# Side-chain changes in a minibinder against a Replication initiator A domain

The target was the Replication initiator A N-terminal domain-containing protein from Bacillota.

Target sequence: MELYTKESLKEVIEKSKDEFYMPKALFDHYKSLRLETKLAYVSILETMKNKAGYTTENTAYIKVDNPQIQVNLAKLANKEVNQEKVNKYLKELEEVELIKVDKQNIFVYDVLS

Starting minibinder: SPRVRRLRAKYQAAARKYAANGGDAPGNEGNEDELFDSLHEFMNAVSEEGSQADFSRELKQFQKFLDELKAAKAAQ

A model of the two together, with the target as the first chain:
């Protein structure tokens, strides 16, 4: 799997427009990952669609404490979500290699790559 | 499919119970767990049997269903 870049993220933006982008591969290939953690991946990707930073190699990232992660996750899960829960979901996502966390930056693996 | 229809009915029943008992309010964690487990099982079935388009459509229908439950509760 490859990390999202400026180019591959642009493709997601075009395909999903104003909707959450939820790839079925999360359900096909990550059956042990609980639903809330799958929704966290989608929420991170939605946050990234709207306001990503880019490395010199054009790899997309957002901050671990970006408040839009909580906002998007609460909308998607239809319940309140705090930063403590977000941090738990981030750990679970990193354990299965769907994200990489480095120096407070979240990098996201394209599950379709 | 019969499996997808059965699992849709199951998560919708769990969603109604969740909403009726306060939603994300303290003390409703058992109904919340049941909802998320049943929804997860449903979405797995849709993924296995359908295309990305079918999957995306069912996700939208779930979100619409929850919105309708919240609107009905607010109108009480």
């Amino acid at each position: 799997m490859e990390l999202y870049t400026k180019e591959s993220l642009k493709e997601v933006i075009e395909k999903s427009k104003d909707e959450f982008y939820m790839p079925k591969a999360l359900f096909d290939h990550y059956k042990s990952l609980r639903l809330e953690t799958k929704l966290a991946y989608v929420s991170i990707l939605e946050t990234m669609k709207n306001k990503a930073g880019y490395t010199t190699e054009n790899t997309a990232y957002i901050k671990v404490d970006n408040p839009q992660i909580q906002v998007n996750l609460a909308k998607l899960a239809n319940k309140e979500v705090n930063q403590e829960k977000v941090n738990k979901y981030l750990k679970e996502l990193e354990e299965v290699e769907l994200i990489k966390v480095d120096k407070q930056n979240i990098f996201v693996y394209d599950v379709l790559s | 499919s019969p499996r997808v229809r059965r699992l849709r009915a199951k998560y919708q029943a769990a969603a109604r119970k969740y909403a009726a008992n306060g939603g994300d309010a303290p003390g409703n964690e058992g109904n919340e767990d049941e909802l998320f487990d049943s929804l997860h099982e449903f979405m797995n079935a849709v993924s296995e049997e359908g295309s990305q388009a079918d999957f995306s459509r069912e996700l939208k229908q779930f979100q619409k269903f929850l919105d309708e439950l919240k609107a009905a509760k607010a109108a009480q």

All structures and binding outcomes described here were computed predictions, not measurements.

1. The first variant changed the starting binder, the initial baseline, from F to G at position 55 and F to K at position 62. Predicted affinity fell sharply, and no reliable complex emerged. Both sites lay in helix 3, where F55 had rested against target M22, K24 and F27, while F62 only grazed target L76. Losing nonpolar bulk probably hurt, although neither mutation was tested alone.

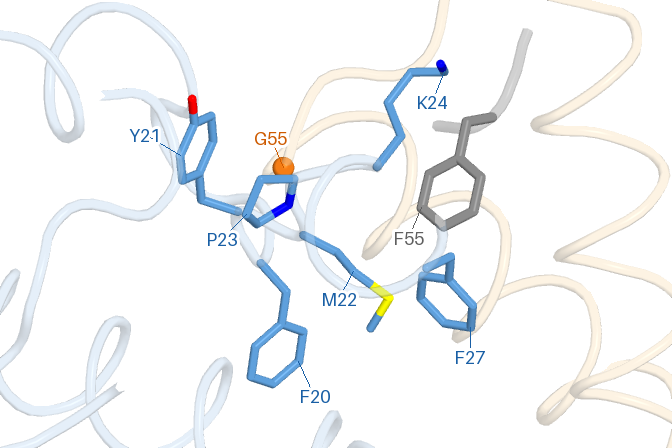
F to G at position 55, overlaid on the baseline pose near target M22, K24 and F27, with the old side chain gray, the new residue orange and target residues blue. Throughout, dashed lines are the polar contacts of just the one model drawn; a bond that most other predictions lack is treated as absent in the text.

2. Four mutations came together: N to W at position 44, S to K at 47, E to R at 48 and L to S at 66. The variant ranked far lower and could not be placed with confidence. In helix 2, S47 had hydrogen-bonded to target K24 and D28, and E48 had formed a salt bridge with target K31. Positive charges near those lysines may have been repelled, but the bulky tryptophan or the loss of L66 against target N78 could also have contributed.

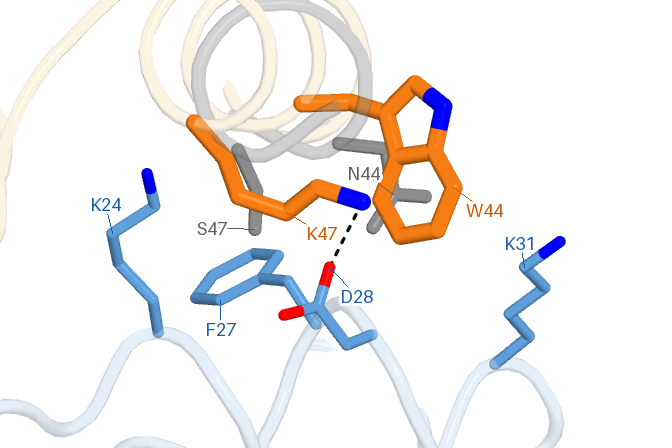
S to K at position 47 and N to W at position 44, with target K24, F27, D28 and K31.

3. With L to H at position 39 and L to K at position 59, predicted binding was reduced. The leucines, in helices 2 and 3, had touched target L35 and M22 respectively. The binder now adopted a different pose, in which H39 hydrogen-bonded to target E84 and K59 had no consistent partner. Polar replacements plausibly suited the original hydrophobic surface less well.

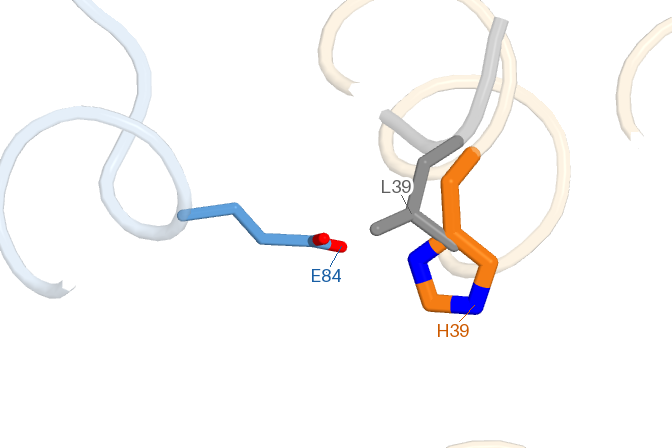
L to H at position 39 beside target E84, with the old binder overlaid on the new pose.

4. Changing L to D at position 39 and F to K at position 55 made the design much less likely to bind, by the model. No dependable pose was found. The original residues had covered target L35, M22 and F27, and burying charges there would be expected to cost favorable interactions with water.

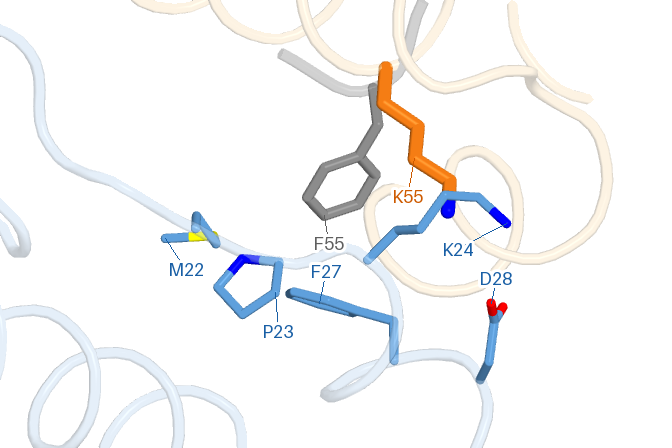
F to K at position 55, overlaid on the baseline pose near target M22, K24 and F27.

5. Two helix 3 mutations, Q to R at position 52 and L to I at position 66, were predicted to destabilize the complex. Q52 had hydrogen-bonded to the backbone of target M22 and K24, whereas arginine merely brushed K24. Binder F55 also lost contact with target M22. Since I66 still met target N78, the missing glutamine bonds seemed the likelier cause.

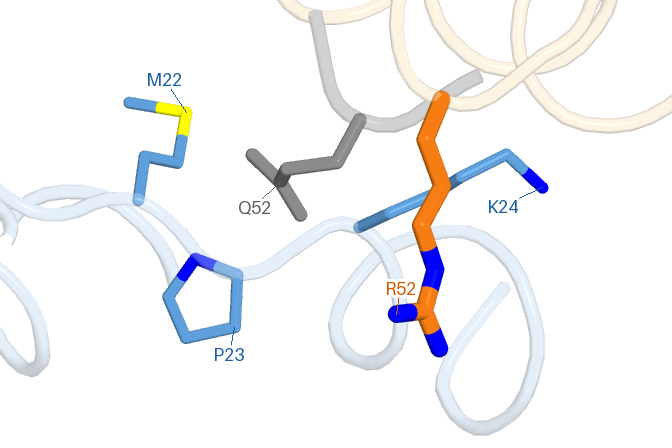
Q to R at position 52, with target M22, P23 and K24.

6. The next variant carried Y to G at position 18 and L to A at position 39. Predicted binding was essentially unchanged, and the baseline stayed. Y18, in helix 1, had only skimmed target K79. Alanine hardly reached target L35, and binder D24 and E32 lost some contacts around target K79 and E80. Position 39 apparently tolerated a smaller nonpolar residue.

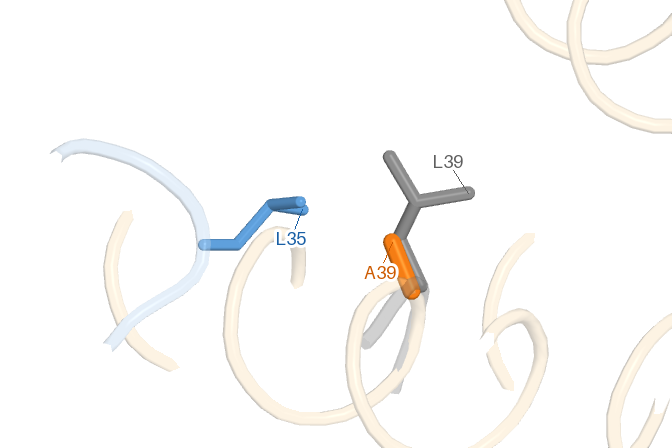
L to A at position 39, with target L35.

7. After G to L at position 50 and K to Y at position 70, predicted affinity fell. Loop position 50 made only glancing contact with target K24 in either form. K70, in helix 3, had lain against target N78 and hydrogen-bonded to it, while tyrosine scarcely touched it. That loss may explain the result, though replacing a flexible glycine could also have strained the loop.

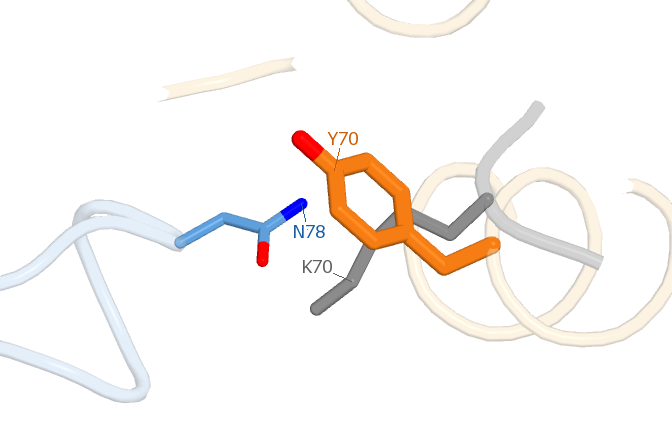
K to Y at position 70, with target N78.

8. Pairing Y to W at position 18 with L to F at position 59 raised predicted affinity greatly, and this variant became the baseline. L59 had reached only target M22, but phenylalanine spanned target M22, L39 and L76. Binder Q63 also gained a backbone hydrogen bond to target N78. W18 had no persistent target contact, so better filling of the hydrophobic patch by F59 was the more plausible explanation.

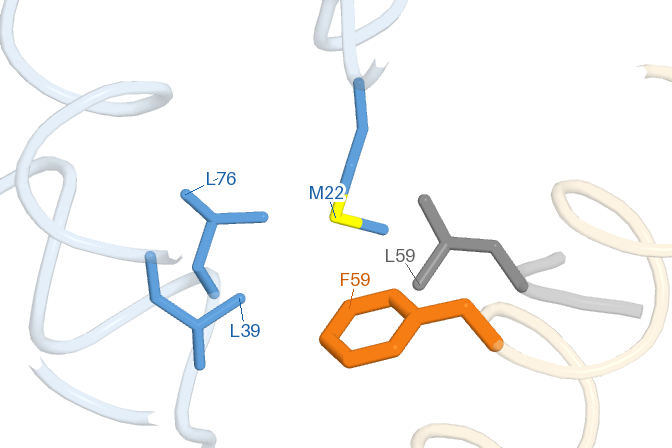
L to F at position 59, with target M22, L39 and L76.

9. In helix 2, F to Y at position 36 and N to F at position 44 were predicted to destabilize the complex severely. Y36 gained a hydrogen bond to the backbone of target A77 but lost contact with target L35. F44 settled against target F27 and K31, while binder E48 lost its salt bridge to K31. The larger side chains may have disturbed the fit, but the contacts did not clearly explain so large a drop.

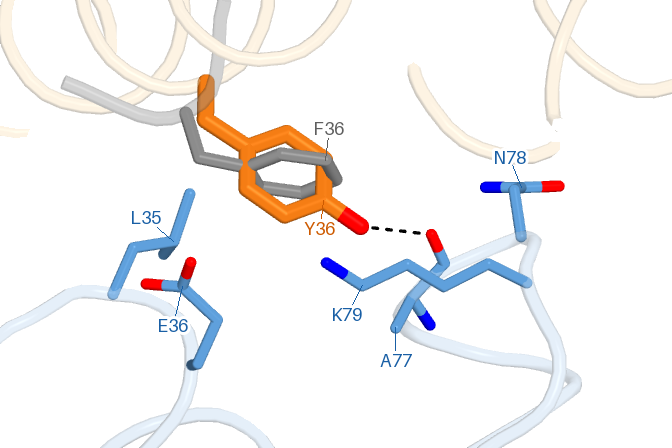
F to Y at position 36, with target L35, E36, A77 and K79.

10. A variant with D to R at position 24 and F to L at position 55 ranked about level with the baseline and was not kept. In the binder's loop, R24 replaced a like-charge pairing with a salt bridge to target E80. L55 still touched target K24 and F27 but no longer M22, and binder Q63 and L66 lost contacts with target N78. Gains and losses may have cancelled.

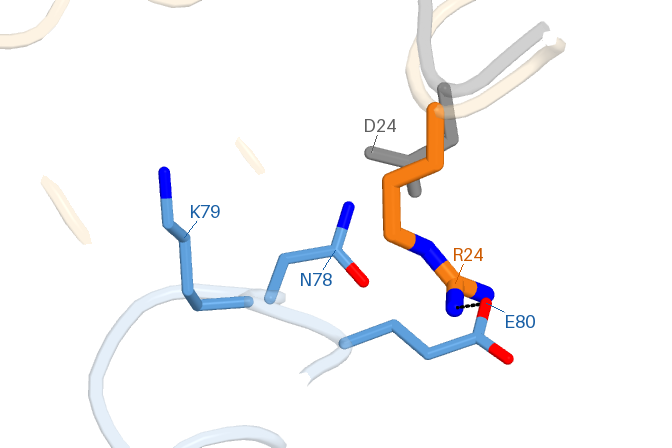
D to R at position 24, with target N78, K79 and E80.

11. With E to Q at position 32 and S to N at position 47, both in helix 2, predicted binding was greatly reduced. Q32 stayed against target K79 but could not form the salt bridge. N47 kept hydrogen bonds to target K24 and D28 and reached F27, yet the bridge between binder E48 and target K31 disappeared. The lost charge pairs, or crowding at position 47, could have been responsible.

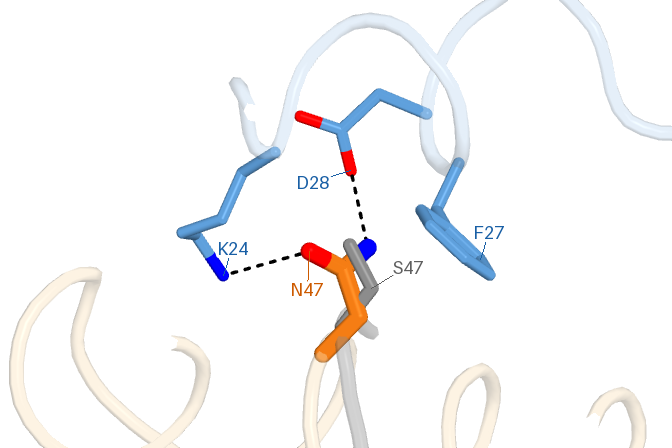
S to N at position 47, with target K24, F27 and D28.

12. Neighboring mutations, F to V at position 55 and S to K at position 56, improved predicted binding, and both were carried forward. Valine retained contact with target M22 and F27, so an aromatic ring was evidently unnecessary here. S56 had lacked a regular partner, whereas K56 formed a salt bridge with target E19. That added attraction beside the hydrophobic patch probably helped.

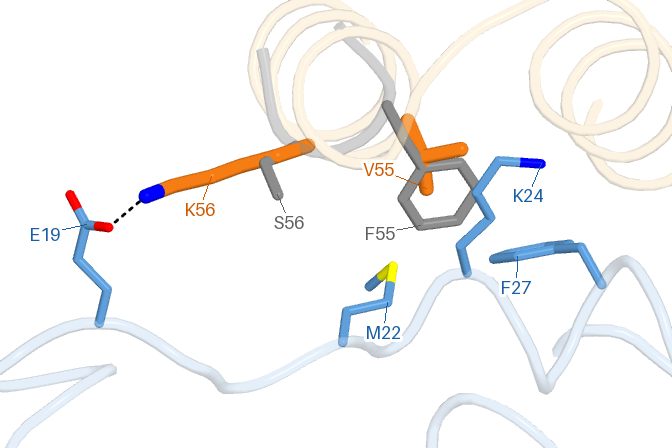
F to V at position 55 and S to K at position 56, with target E19, M22, K24 and F27.

13. This variant combined A to V at position 19, N to L at 44, S to A at 47 and K to L at 60. It ranked higher and became the baseline. L44 lay against target F27 and K31, which asparagine had hardly reached. A47 gave up the hydrogen bond to target D28 but kept its backbone bond to K24 and its contact with F27. V19 and L60 had no lasting target contacts, and the K60 salt bridge to target E19 was gone. More nonpolar cover around F27 may have outweighed the polar losses.

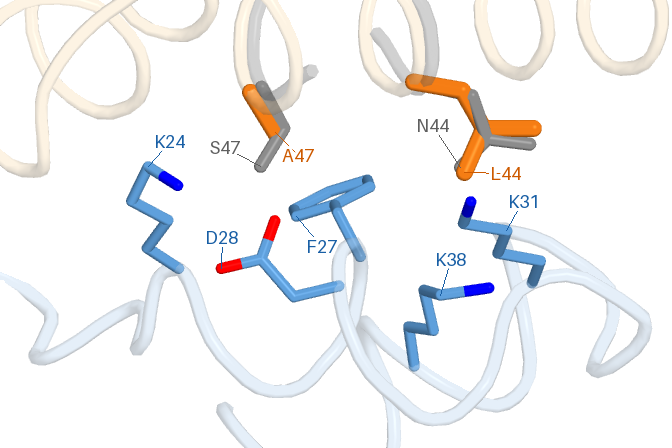
S to A at position 47 and N to L at position 44, with target K24, F27, D28 and K31.

14. Predicted affinity fell steeply with H to I at position 40 and Q to K at position 63, and the binder's placement became uncertain. H40, in helix 2, had nestled against target F27, R34 and L35 while hydrogen-bonding to K38 and the L33 backbone. Q63, in helix 3, had bonded to target N78 and the L76 backbone. Isoleucine's side chain cannot make histidine's hydrogen bonds, but either mutation could have contributed.

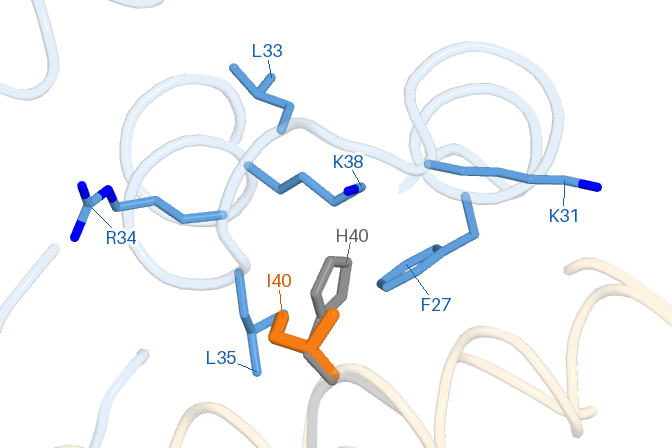
H to I at position 40, overlaid on the baseline pose near target F27, L33, R34, L35 and K38.

15. Introducing F to N at position 36 and F to Y at position 59 left predicted binding about the same, so neither was retained. N36 lost the ring's contacts with target A77 and K79 but hydrogen-bonded to target E36. Y59 preserved the contacts with target M22, L39 and L76 and added a bond to the L76 backbone. Position 36 thus seemed not to require a ring, at least alongside Y59.

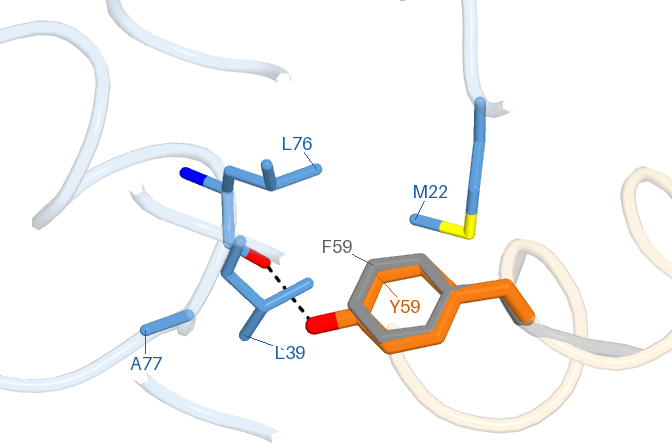
F to Y at position 59, with target M22, L39, L76 and A77.

16. With H to M at position 40 and K to T at position 70, the design was far less likely to bind, by the model. Methionine touched only target K38, losing histidine's hydrogen bonds and other contacts. The short T70 no longer bonded to target N78. Both positions had also changed in earlier lower-ranking variants, suggesting that their polar contacts mattered, although neither was isolated.

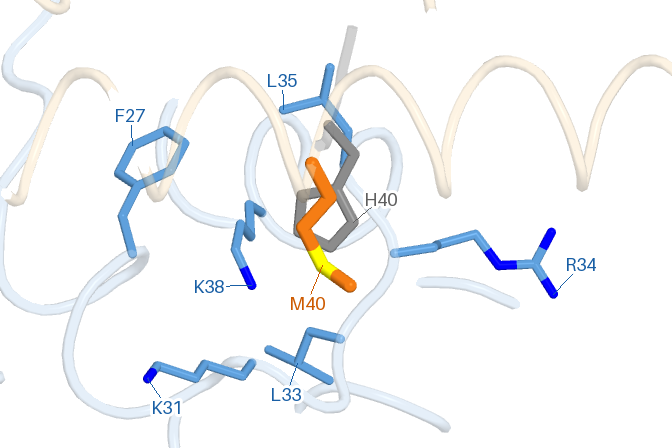
H to M at position 40, with target F27, L33, R34, L35 and K38.

17. Mutating E to Q at position 32 and F to Q at position 59 had little effect on predicted affinity, and the baseline stood. Q32 exchanged the salt bridge to target K79 for a hydrogen bond and removed a like-charge pairing with target E36. Q59 still reached target M22 and L76, though not L39, and binder Q63 gained packing against L76. These adjustments may have offset the lost ring. The tolerance of Q32 also hinted that N47 was the greater problem in variant 11, although the baselines differed.

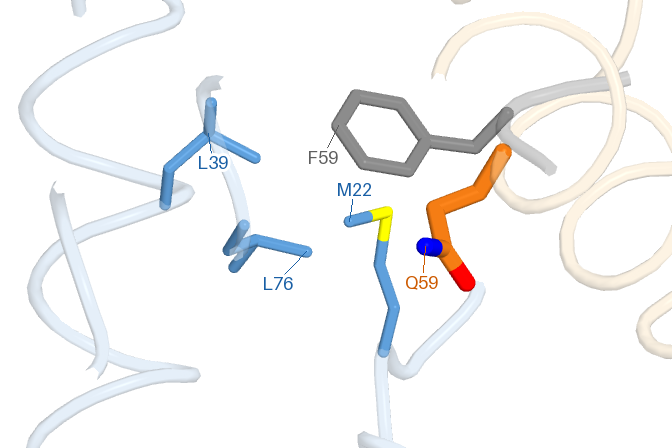
F to Q at position 59, with target M22, L39 and L76.

18. A variant with S to D at position 51 and D to S at position 67 ranked alongside the baseline and was not adopted. Loop position 51 remained at the fringe of target K24. In helix 3, serine hydrogen-bonded to target N78 as aspartate had, suggesting that this contact needed no negative charge.

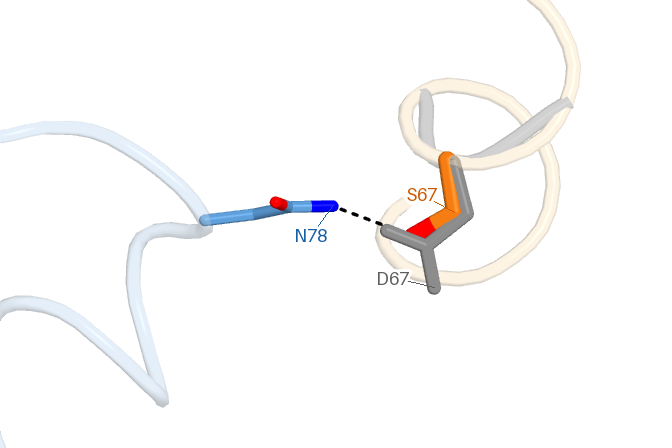
D to S at position 67, with target N78.

The best design overall was variant 13, which also carried the mutations of variants 8 and 12. It ranked far higher than the start, and its interface was predicted with confidence.

Final sequence: SPRVRRLRAKYQAAARKWVANGGDAPGNEGNEDELFDSLHEFMLAVAEEGSQADVKREFLQFQKFLDELKAAKAAQ

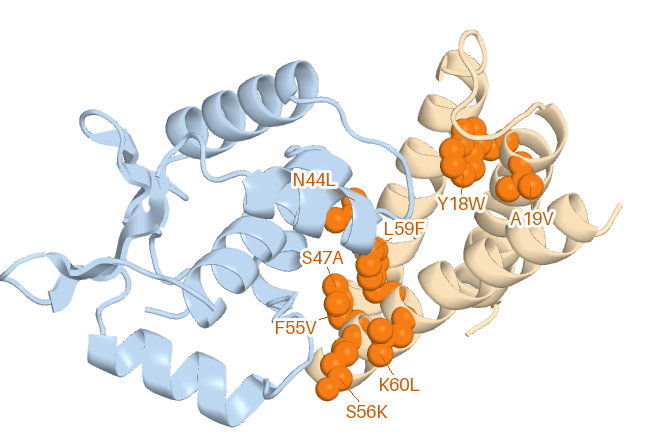
The final complex, with the target pale blue, the binder pale orange and side chains that differ from the start as orange spheres.

The predictions favored a binder whose helices 2 and 3 covered the target's hydrophobic surface. Binder M43, L44, A47 and V55 surrounded target F27, while F59 spanned target M22, L39 and L76. A modest nonpolar side chain sufficed at position 55, as did alanine at binder position 39. Position 59 appeared to reward an uncharged side chain reaching target L76, with tyrosine and glutamine tolerated in paired mutations.

Around this core, the predictions favored histidine at 40 for combined packing and hydrogen bonding, glutamine at 52 and 63 for bonds to the target backbone, and lysine at 56 and 70 for target E19 and N78 respectively. They argued against charges at binder positions 39, 55 and 59, glycine at 55, residues larger than serine at 47, and replacement of H40. Because every variant changed several residues, these preferences remained inferences from combinations.